Mutating a nanobody against a mycobacterial DUF732 protein

The target is the DUF732 domain-containing protein from Mycobacterium sp. GA-2829.

Target sequence: MHALMGGAAQTPPAAPASALCGTVRLPATDAMHPMYVVAGDVGCDEAGSVVNRYLMDPGLERAGNTQAAEFLGWLCVSPTAVSAEVSGYAISCSRDDDEIQVK

Starting nanobody, numbered sequentially rather than by an antibody scheme: QVKLQESGGGLVQPGGSLRLSCASSVPVSSILRTGWYRQAPGKQRELVAGILDDDSTMYADSVKGRFTISRDDAKNTVFLQMNSLTTEDTAVYYCNAALFIDGRLTQYWGQGTQVTVSS

Computed backbone of the complex, before any changes:
Amino acid sequence: MHALMGGAAQTPPAAPASALCGTVRLPATDAMHPMYVVAGDVGCDEAGSVVNRYLMDPGLERAGNTQAAEFLGWLCVSPTAVSAEVSGYAISCSRDDDEIQVK
Amino acid sequence: QVKLQESGGGLVQPGGSLRLSCASSVPVSSILRTGWYRQAPGKQRELVAGILDDDSTMYADSVKGRFTISRDDAKNTVFLQMNSLTTEDTAVYYCNAALFIDGRLTQYWGQGTQVTVSS
């Protein structure tokens, strides 16, 4: 609500620097991890769908040590390819000005 | 900010070859993933090829075996070698770079270069 315009209905500002969108189960740890929208205006339902597809879609090609995947304009990476448990693993998904992170 | 400049597009006959270049204003070794995307009129932009900082590569099924992505760290440039071109490869080709800036995965786009495959 940072761009207040007196007396008029407000258009919501861009999403805050970080917004918690719930938790997601990471298969490698079998544990729930918090998911955030850290940039842009992607909604929490879409953010969840993006992360779940990255984690579960067996048809996605995942490459490199970061397990990078591209789908529907998103680029998702996992900086440690081995285990989120060992490294405090995070997923980052980016599309244009949008970004989603799982801690 | 990261700037990307594409070059190498043009008009070519079916079966021909082109080599696209994407020059980066930052070391390409600092870029997590450089990608080539294309968009034909009336179609959605699609991934063509990507190369990661560990030299792993990704390709769209429609270009596997015909296109090769590579990078030259000394020149800060990523290349797309396109062989056996068909009219279905006609599109604007965009270079894209993704890297972490202040803990955020951020993407930058070039202006695009036109590739036209026509008899």
């Amino acid at each position: 609500m940072h761009a207040l315009m007196g007396g008029a209905a407000q258009t919501p500002p861009a999403a805050p620097a970080s917004a918690l969108c719930g938790t997601v189960r990471l298969p490698a740890t079998d544990a729930m991890h918090p998911m955030y929208v850290v940039a842009g205006d992607v909604g929490c339902d879409e953010a969840g769908s993006v992360v779940n597809r990255y984690l579960m879609d067996p048809g996605l090609e995942r490459a490199g040590n970061t397990q990078a995947a591209e789908f529907l304009g998103w680029l998702c990476v996992s900086p440690t390819a081995v285990s989120a448990e060992v490294s405090g693993y995070a997923i980052s998904c980016s599309r244009d000005d949008d970004e989603i992170q799982v801690k | 900010q990261v700037k990307l400049q594409e070059s190498g597009g043009g008009l070519v006959q079916p079966g021909g070859s082109l080599r696209l270049s994407c020059a980066s204003s930052v070391p390409v070794s600092s870029i997590l993933r450089t990608g080539w995307y294309r968009q034909a009129p009336g179609k959605q932009r699609e991934l063509v090829a990507g190369i990661l900082d560990d030299d792993s590569t990704m390709y769209a099924d429609s270009v596997k075996g015909r296109f090769t992505i590579s990078r030259d760290d000394a020149k800060n440039t990523v290349f797309l070698q396109m062989n056996s071109l068909t009219t279905e490869d006609t599109a604007v080709y965009y270079c894209n770079a993704a890297l972490f800036i202040d803990g955020r995965l951020t993407q930058y786009w070039g202006q695009g270069t036109q590739v036209t495959v026509s008899s």

All structures and outcomes here are computed predictions, and none has been checked by experiment.

Q: Leu105, in the nanobody's CDR3, rests against target Ser92, Ser94 and Glu99 and forms backbone hydrogen bonds with the last two. What does Leu105→Ile do?

A: It is predicted to be very harmful, and no reliable binding mode emerges. Isoleucine branches next to the backbone, which may disturb those hydrogen bonds. The starting sequence remains the template, meaning the best design so far, which changes only when a mutation improves on it.

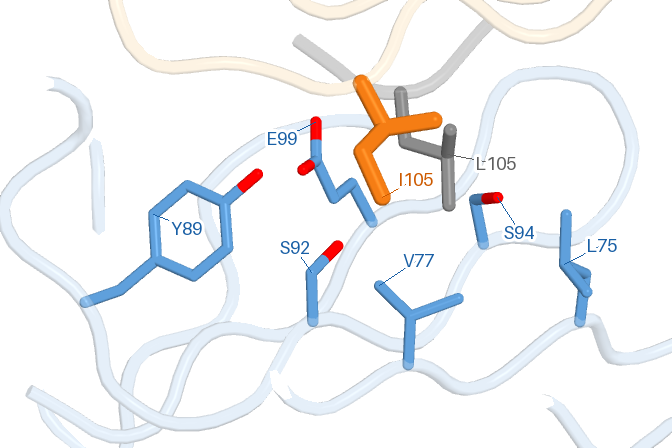
Leu105→Ile, with the old side chain gray, the new one orange, and nearby target residues, including Ser92, Ser94 and Glu99, blue. The close-ups each come from a single predicted structure, whose polar contacts are dashed; a bond that most other predictions lack is treated as absent in the text.

Q: Next door in CDR3, Arg104 only grazes target Val38, Ala39, Glu99 and Gln101. How does Arg104→Tyr fare?

A: Predicted affinity is lower, and the nanobody's placement becomes uncertain. Even with so little contact, the positive charge may be useful near the acidic target Glu99.

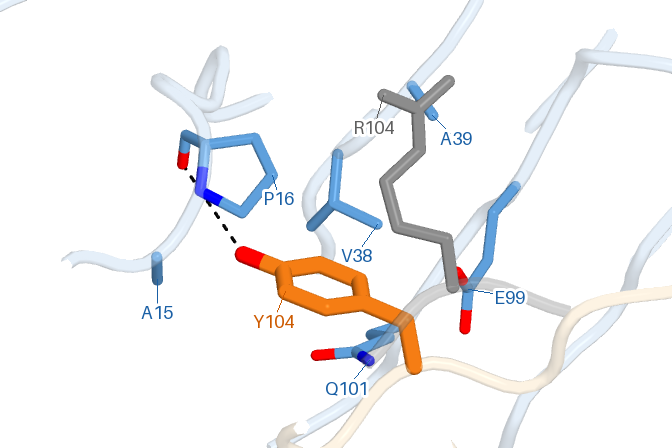
Arg104→Tyr beside target Val38, Ala39, Glu99 and Gln101.

Q: Ala98 in CDR3 makes faint contact with target Leu75. What follows from Ala98→Pro?

A: This design is computed to be highly unfavorable, with no dependable arrangement of the complex. Proline restricts the backbone and removes an amide hydrogen, so it may distort the base of CDR3.

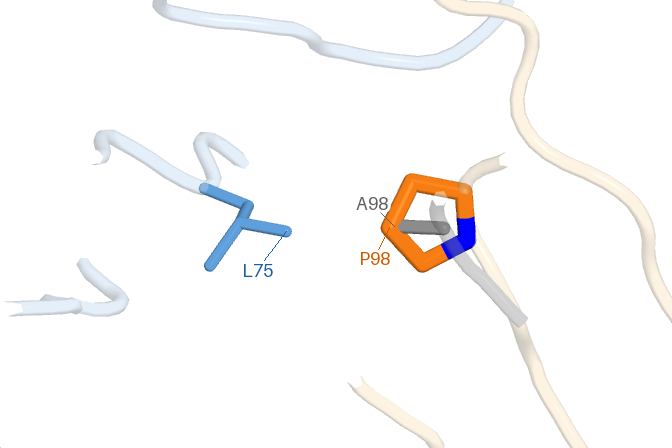
Ala98→Pro, overlaid on the template's pose, near target Leu75.

Q: Met58 in CDR2 lies against target Ala63 and Glu70. What is the effect of Met58→Leu?

A: The mutation is predicted to be helpful, and this design becomes the template. Leu58 keeps target Ala63 and trades Glu70 for Glu61. Nanobody Ser56 also gains contact with target Ala63, and nanobody Arg104 with target Val38. The shorter, less flexible leucine may seat CDR2 more snugly on this target loop.

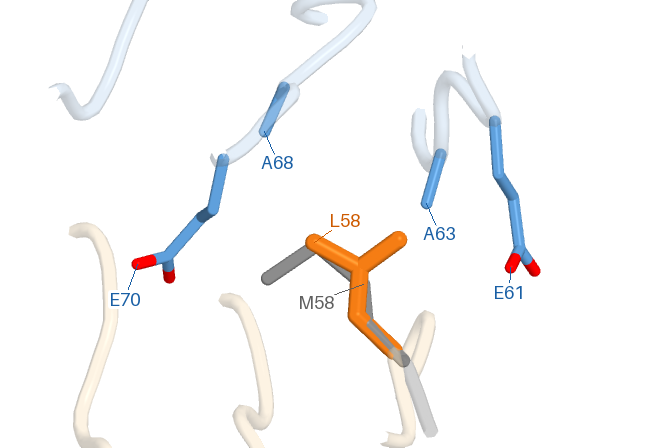
Met58→Leu among target Glu61, Ala63, Ala68 and Glu70.

Q: Thr106 in CDR3 has no lasting contact with the target. What happens with Thr106→Pro?

A: Predicted affinity is higher, so Pro106 joins Leu58 in the template. Proline makes no lasting contact either, but nanobody Phe100 shifts from target Tyr89 to Val77 and Pro79. The benefit is probably indirect, perhaps from stiffening the backbone between nanobody Leu105 and Gln107, which both hydrogen-bond to the target.

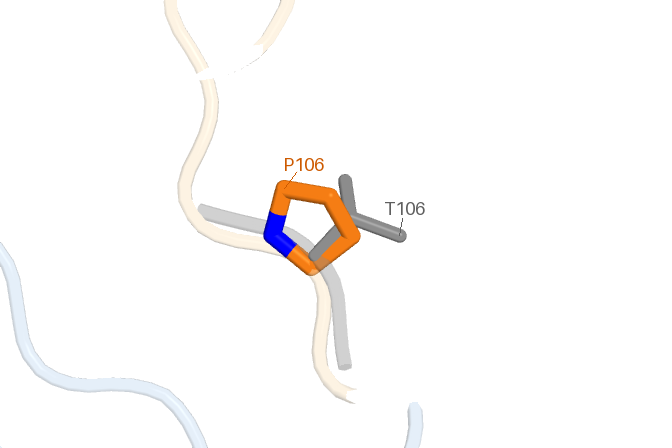
Thr106→Pro, with no target residue close enough to draw.

Q: Gly103 in CDR3 forms a backbone hydrogen bond with target Gln101. How does Gly103→Leu compare?

A: It is predicted to be severely damaging. The nanobody cannot be placed with confidence, so there are no contacts to explain why. Leucine may suit this turn poorly, though that need not hold for other side chains.

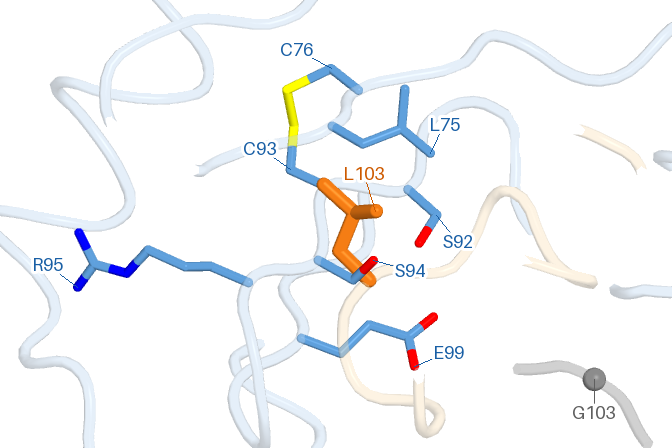
Gly103→Leu, overlaid on the template's pose, with target residues including Ser92, Ser94 and Glu99.

Q: Leu32 in CDR1 presses on target Val77. What does Leu32→Met change?

A: The swap is predicted to be harmless but brings no gain, so the template keeps leucine. Met32 still meets target Val77, although nanobody Phe100 loses target Pro79. A hydrophobic side chain of similar size apparently does the same job.

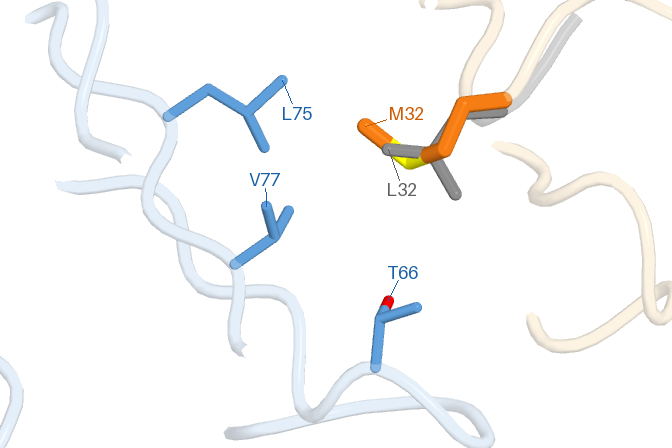
Leu32→Met near target Thr66, Leu75 and Val77.

Q: Ser56 in CDR2 touches target Ala63 and hydrogen-bonds to the backbone of target Gly64. What comes of Ser56→Gly?

A: Predicted affinity is about the same, and serine stays. Gly56 only brushes those two residues, while nanobody Asp54 gains contact with target Gly64. Either serine contributes little or the new contact makes up for its loss.

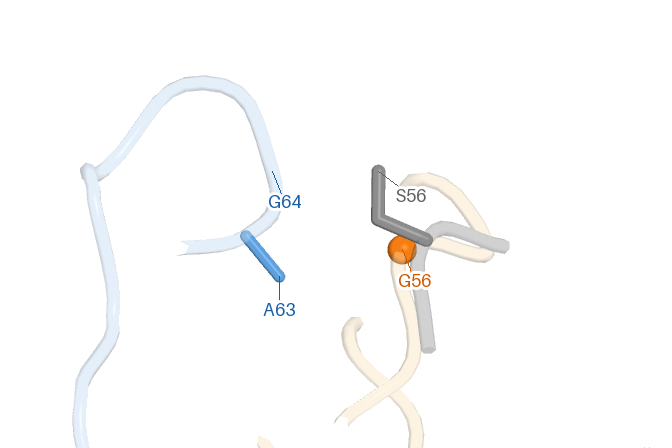
Ser56→Gly beside target Ala63 and Gly64.

Q: In the current template, CDR3 Leu105 sits against target Ser92 and Ser94, with backbone hydrogen bonds to Ser94 and Glu99. What about Leu105→His?

A: It is computed to be strongly unfavorable. His105 keeps the backbone bonds, hydrogen-bonds to target Tyr89, Ser92 and Glu99, and leans on Tyr89 and Glu99, but nanobody Phe100 loses target Val77 and Pro79. The added bonds may not repay the cost of burying a polar group and giving up hydrophobic contact.

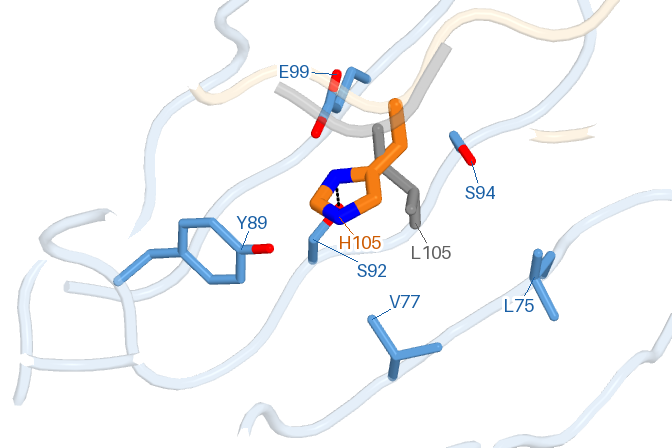
Leu105→His with target Val77, Tyr89, Ser92, Ser94 and Glu99.

Q: CDR1 Leu32 has target Val77 as its partner. How does the design with Leu32→Ser do?

A: Its predicted affinity is far lower, and no trustworthy pose is found. Since methionine serves here, serine is probably too small and polar to cover the valine.

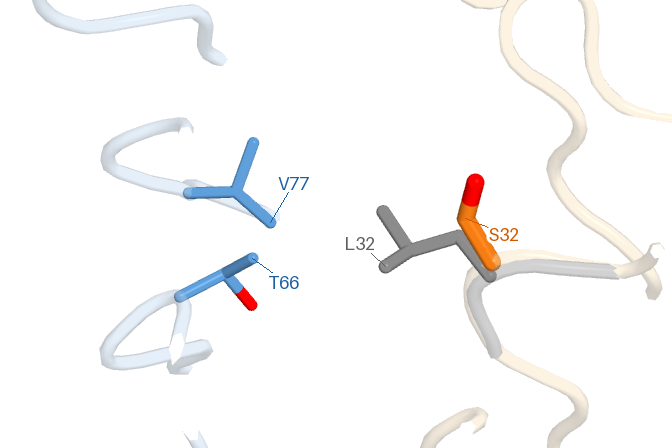
Leu32→Ser, overlaid on the template's pose, near target Thr66 and Val77.

Q: Asp54 in CDR2 hydrogen-bonds to the backbone of target Asn65. What results from Asp54→Ser?

A: The mutation is predicted to be very harmful and leaves the binding mode unresolved. Serine can form hydrogen bonds too, but it is shorter and uncharged, and may fail to hold the target loop as the carboxylate does.

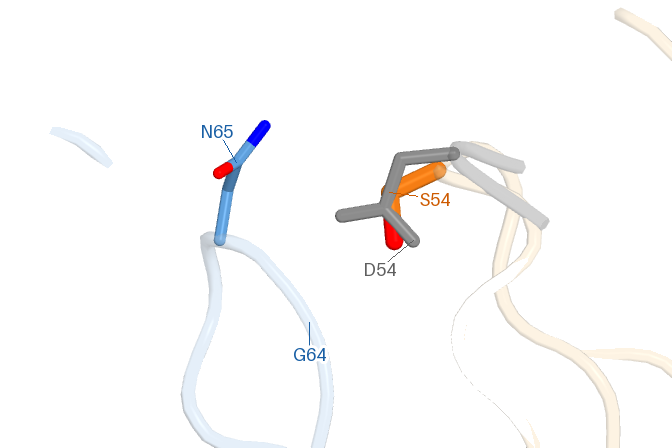
Asp54→Ser, overlaid on the template's pose, beside target Gly64 and Asn65.

Q: CDR3 Leu105 contacts target Ser92 and Ser94 and bonds through its backbone to Ser94 and Glu99. What does the similarly sized Leu105→Asn do?

A: This design is computed to be highly unfavorable. Asn105 hydrogen-bonds to target Tyr89 and Ser92 and keeps the backbone bond to Glu99, but loses the one to Ser94. Nanobody Phe100 again parts from target Val77 and Pro79. Taken with isoleucine and histidine, this suggests that the site needs both leucine's shape and its nonpolar character.

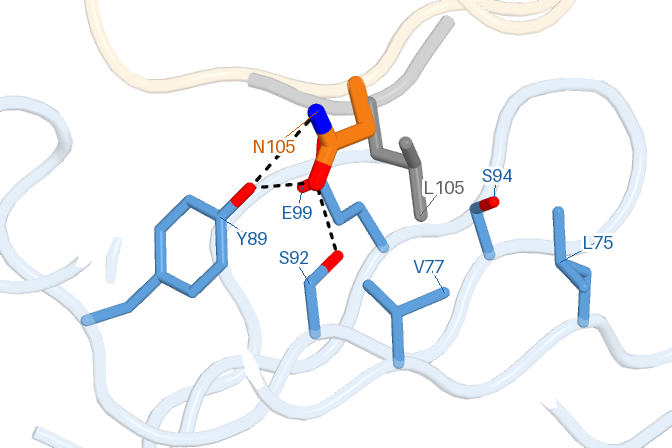
Leu105→Asn with target Val77, Tyr89, Ser92, Ser94 and Glu99.

Q: CDR3 Arg104 now lies against target Val38 and Glu99 and forms a salt bridge with the latter. How does Arg104→Leu turn out?

A: Predicted affinity is much lower. Leu104 still touches target Glu99, but the salt bridge and the Val38 contact are gone, and nanobody Trp109 loses its hydrogen bond to target Asp96. Both leucine and tyrosine remove the positive charge, which points to that charge as important.

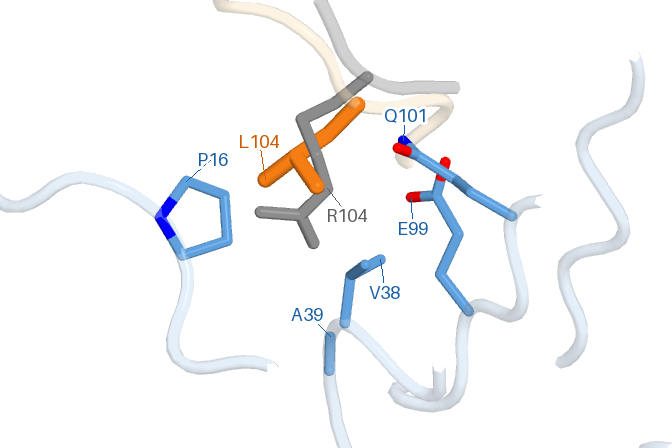
Arg104→Leu near target Val38, Ala39, Glu99 and Gln101.

Q: CDR2 Ser56 contacts target Ala63 and bonds to the backbone of target Gly64. What if Ser56→Ala removes just its hydroxyl?

A: The change is predicted to be tolerated, with no advantage, and is not carried forward. Ala56 keeps target Ala63 without the hydrogen bond, while nanobody Asp54 and Phe100 pick up target Gly64 and Tyr89, respectively. As with glycine, the hydroxyl appears dispensable.

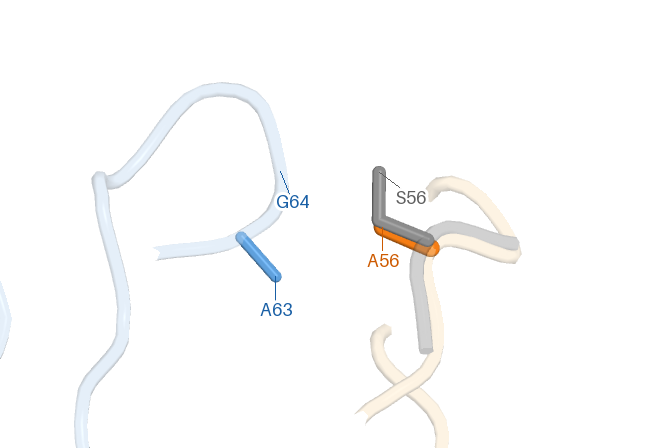
Ser56→Ala beside target Ala63 and Gly64.

Q: Arg33 in CDR1 rests on target Glu70 and Leu75 and forms a salt bridge with Glu70. What is the effect of Arg33→Trp?

A: It is predicted to be advantageous, and Trp33 enters the template. Tryptophan contacts both residues without the salt bridge. Nanobody Tyr37 now leans on target Glu70 instead of hydrogen-bonding to it, nanobody Phe100 gains target Tyr89 and loses Val77, and nanobody Leu105 loses its packing against target Ser94. The broad ring may cover target Leu75 and the nonpolar part of Glu70 well enough to outweigh the lost charge pair.

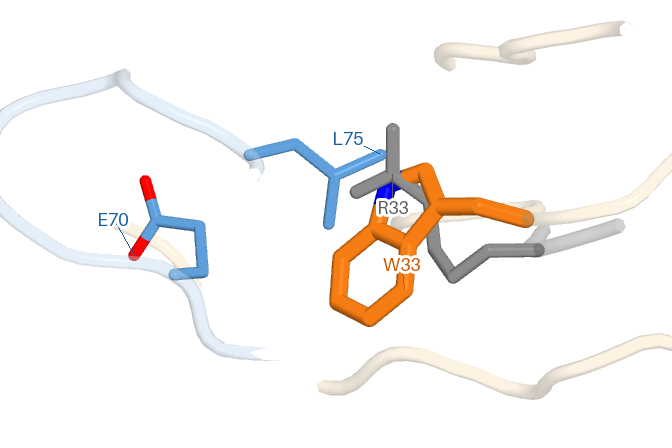
Arg33→Trp with target Glu70 and Leu75.

Q: CDR3 Gly103 still meets target Gln101 through a backbone hydrogen bond. What happens with Gly103→Arg?

A: The mutation is computed to be roughly neutral, so glycine stays. Arg103 keeps that bond, touches target Ser87 and hydrogen-bonds to the backbones of target Val86 and Ser87. Nanobody Asp54 adds a hydrogen bond to target Asn65, and nanobody Phe100 regains target Val77, yet none of this yields a net gain. Arginine's polar tip may find partners that leucine cannot, although the two are tried on different templates.

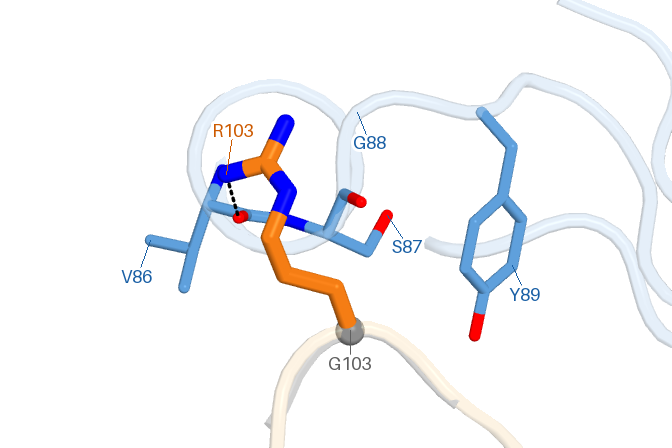
Gly103→Arg near target Val86, Ser87, Gly88 and Tyr89.

Q: With Trp33 beside it, CDR1 Leu32 still lies on target Val77. How does Leu32→Asn fare?

A: It is predicted to be severely damaging. Asn32 holds no stable contact with the target. Nanobody Leu105 now touches target Val77, and nanobody Arg104 trades its salt bridge with target Glu99 for a hydrogen bond to the backbone of target Val38. Asparagine is close to leucine in size, so polarity is the likely problem.

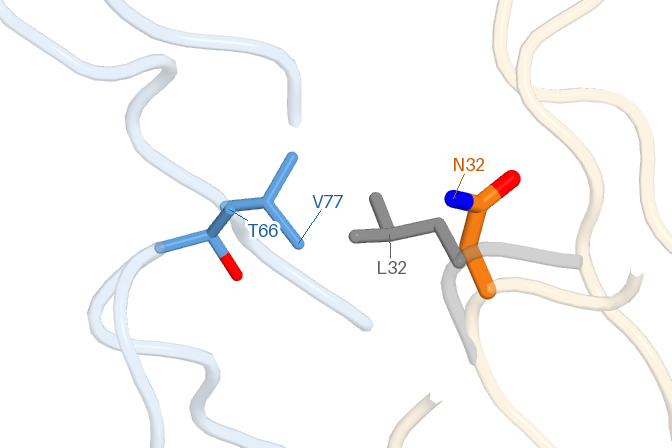
Leu32→Asn near target Thr66 and Val77.

The best design combines Arg33→Trp, Met58→Leu and Thr106→Pro. Its predicted affinity is far higher than that of the starting nanobody, and its interface is modelled with confidence.

Final sequence: QVKLQESGGGLVQPGGSLRLSCASSVPVSSILWTGWYRQAPGKQRELVAGILDDDSTLYADSVKGRFTISRDDAKNTVFLQMNSLTTEDTAVYYCNAALFIDGRLPQYWGQGTQVTVSS

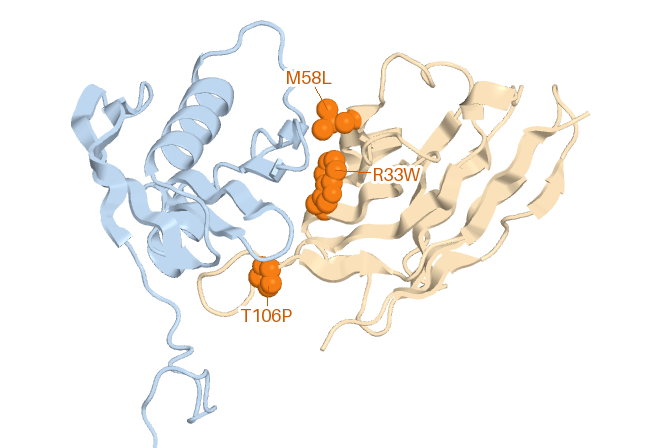
The whole final complex, with the target pale blue, the nanobody pale orange, and nanobody Trp33, Leu58 and Pro106 as orange spheres.

Against this target, the predictions favor nonpolar cover for the strand residues Glu70, Leu75 and Val77. In CDR1, that means leucine or methionine at position 32 and tryptophan over arginine at 33. In CDR2, they favor Asp54 for bonding to the backbone of target Asn65, and Leu58 against target Glu61 and Ala63. Nanobody position 56 accepts serine, alanine or glycine.

In CDR3, the favored arrangement has Leu105 on target Ser92 with its backbone bonded to target Ser94 and Glu99, a positive Arg104 paired with target Glu99, and proline at 106, probably for loop shape. Glycine or arginine at 103 preserves the backbone bond to target Gln101.

Other modelled contacts are not tested by mutation. Nanobody Leu52 meets target Ala63 and Ala68, nanobody Phe100 meets target Tyr89, and nanobody Gln107 bonds to target Ser94. From the framework, Tyr37 and Leu47 lie on target Glu70, Arg45 and Trp109 engage target Asp96, and Lys64 pairs with target Glu61.

In the nanobody, the predictions argue against small polar residues at 32, serine at 54, proline at 98, leucine at 103 and loss of the charge at 104. They also disfavor replacing Leu105, even with its isomer or with a residue that adds hydrogen bonds.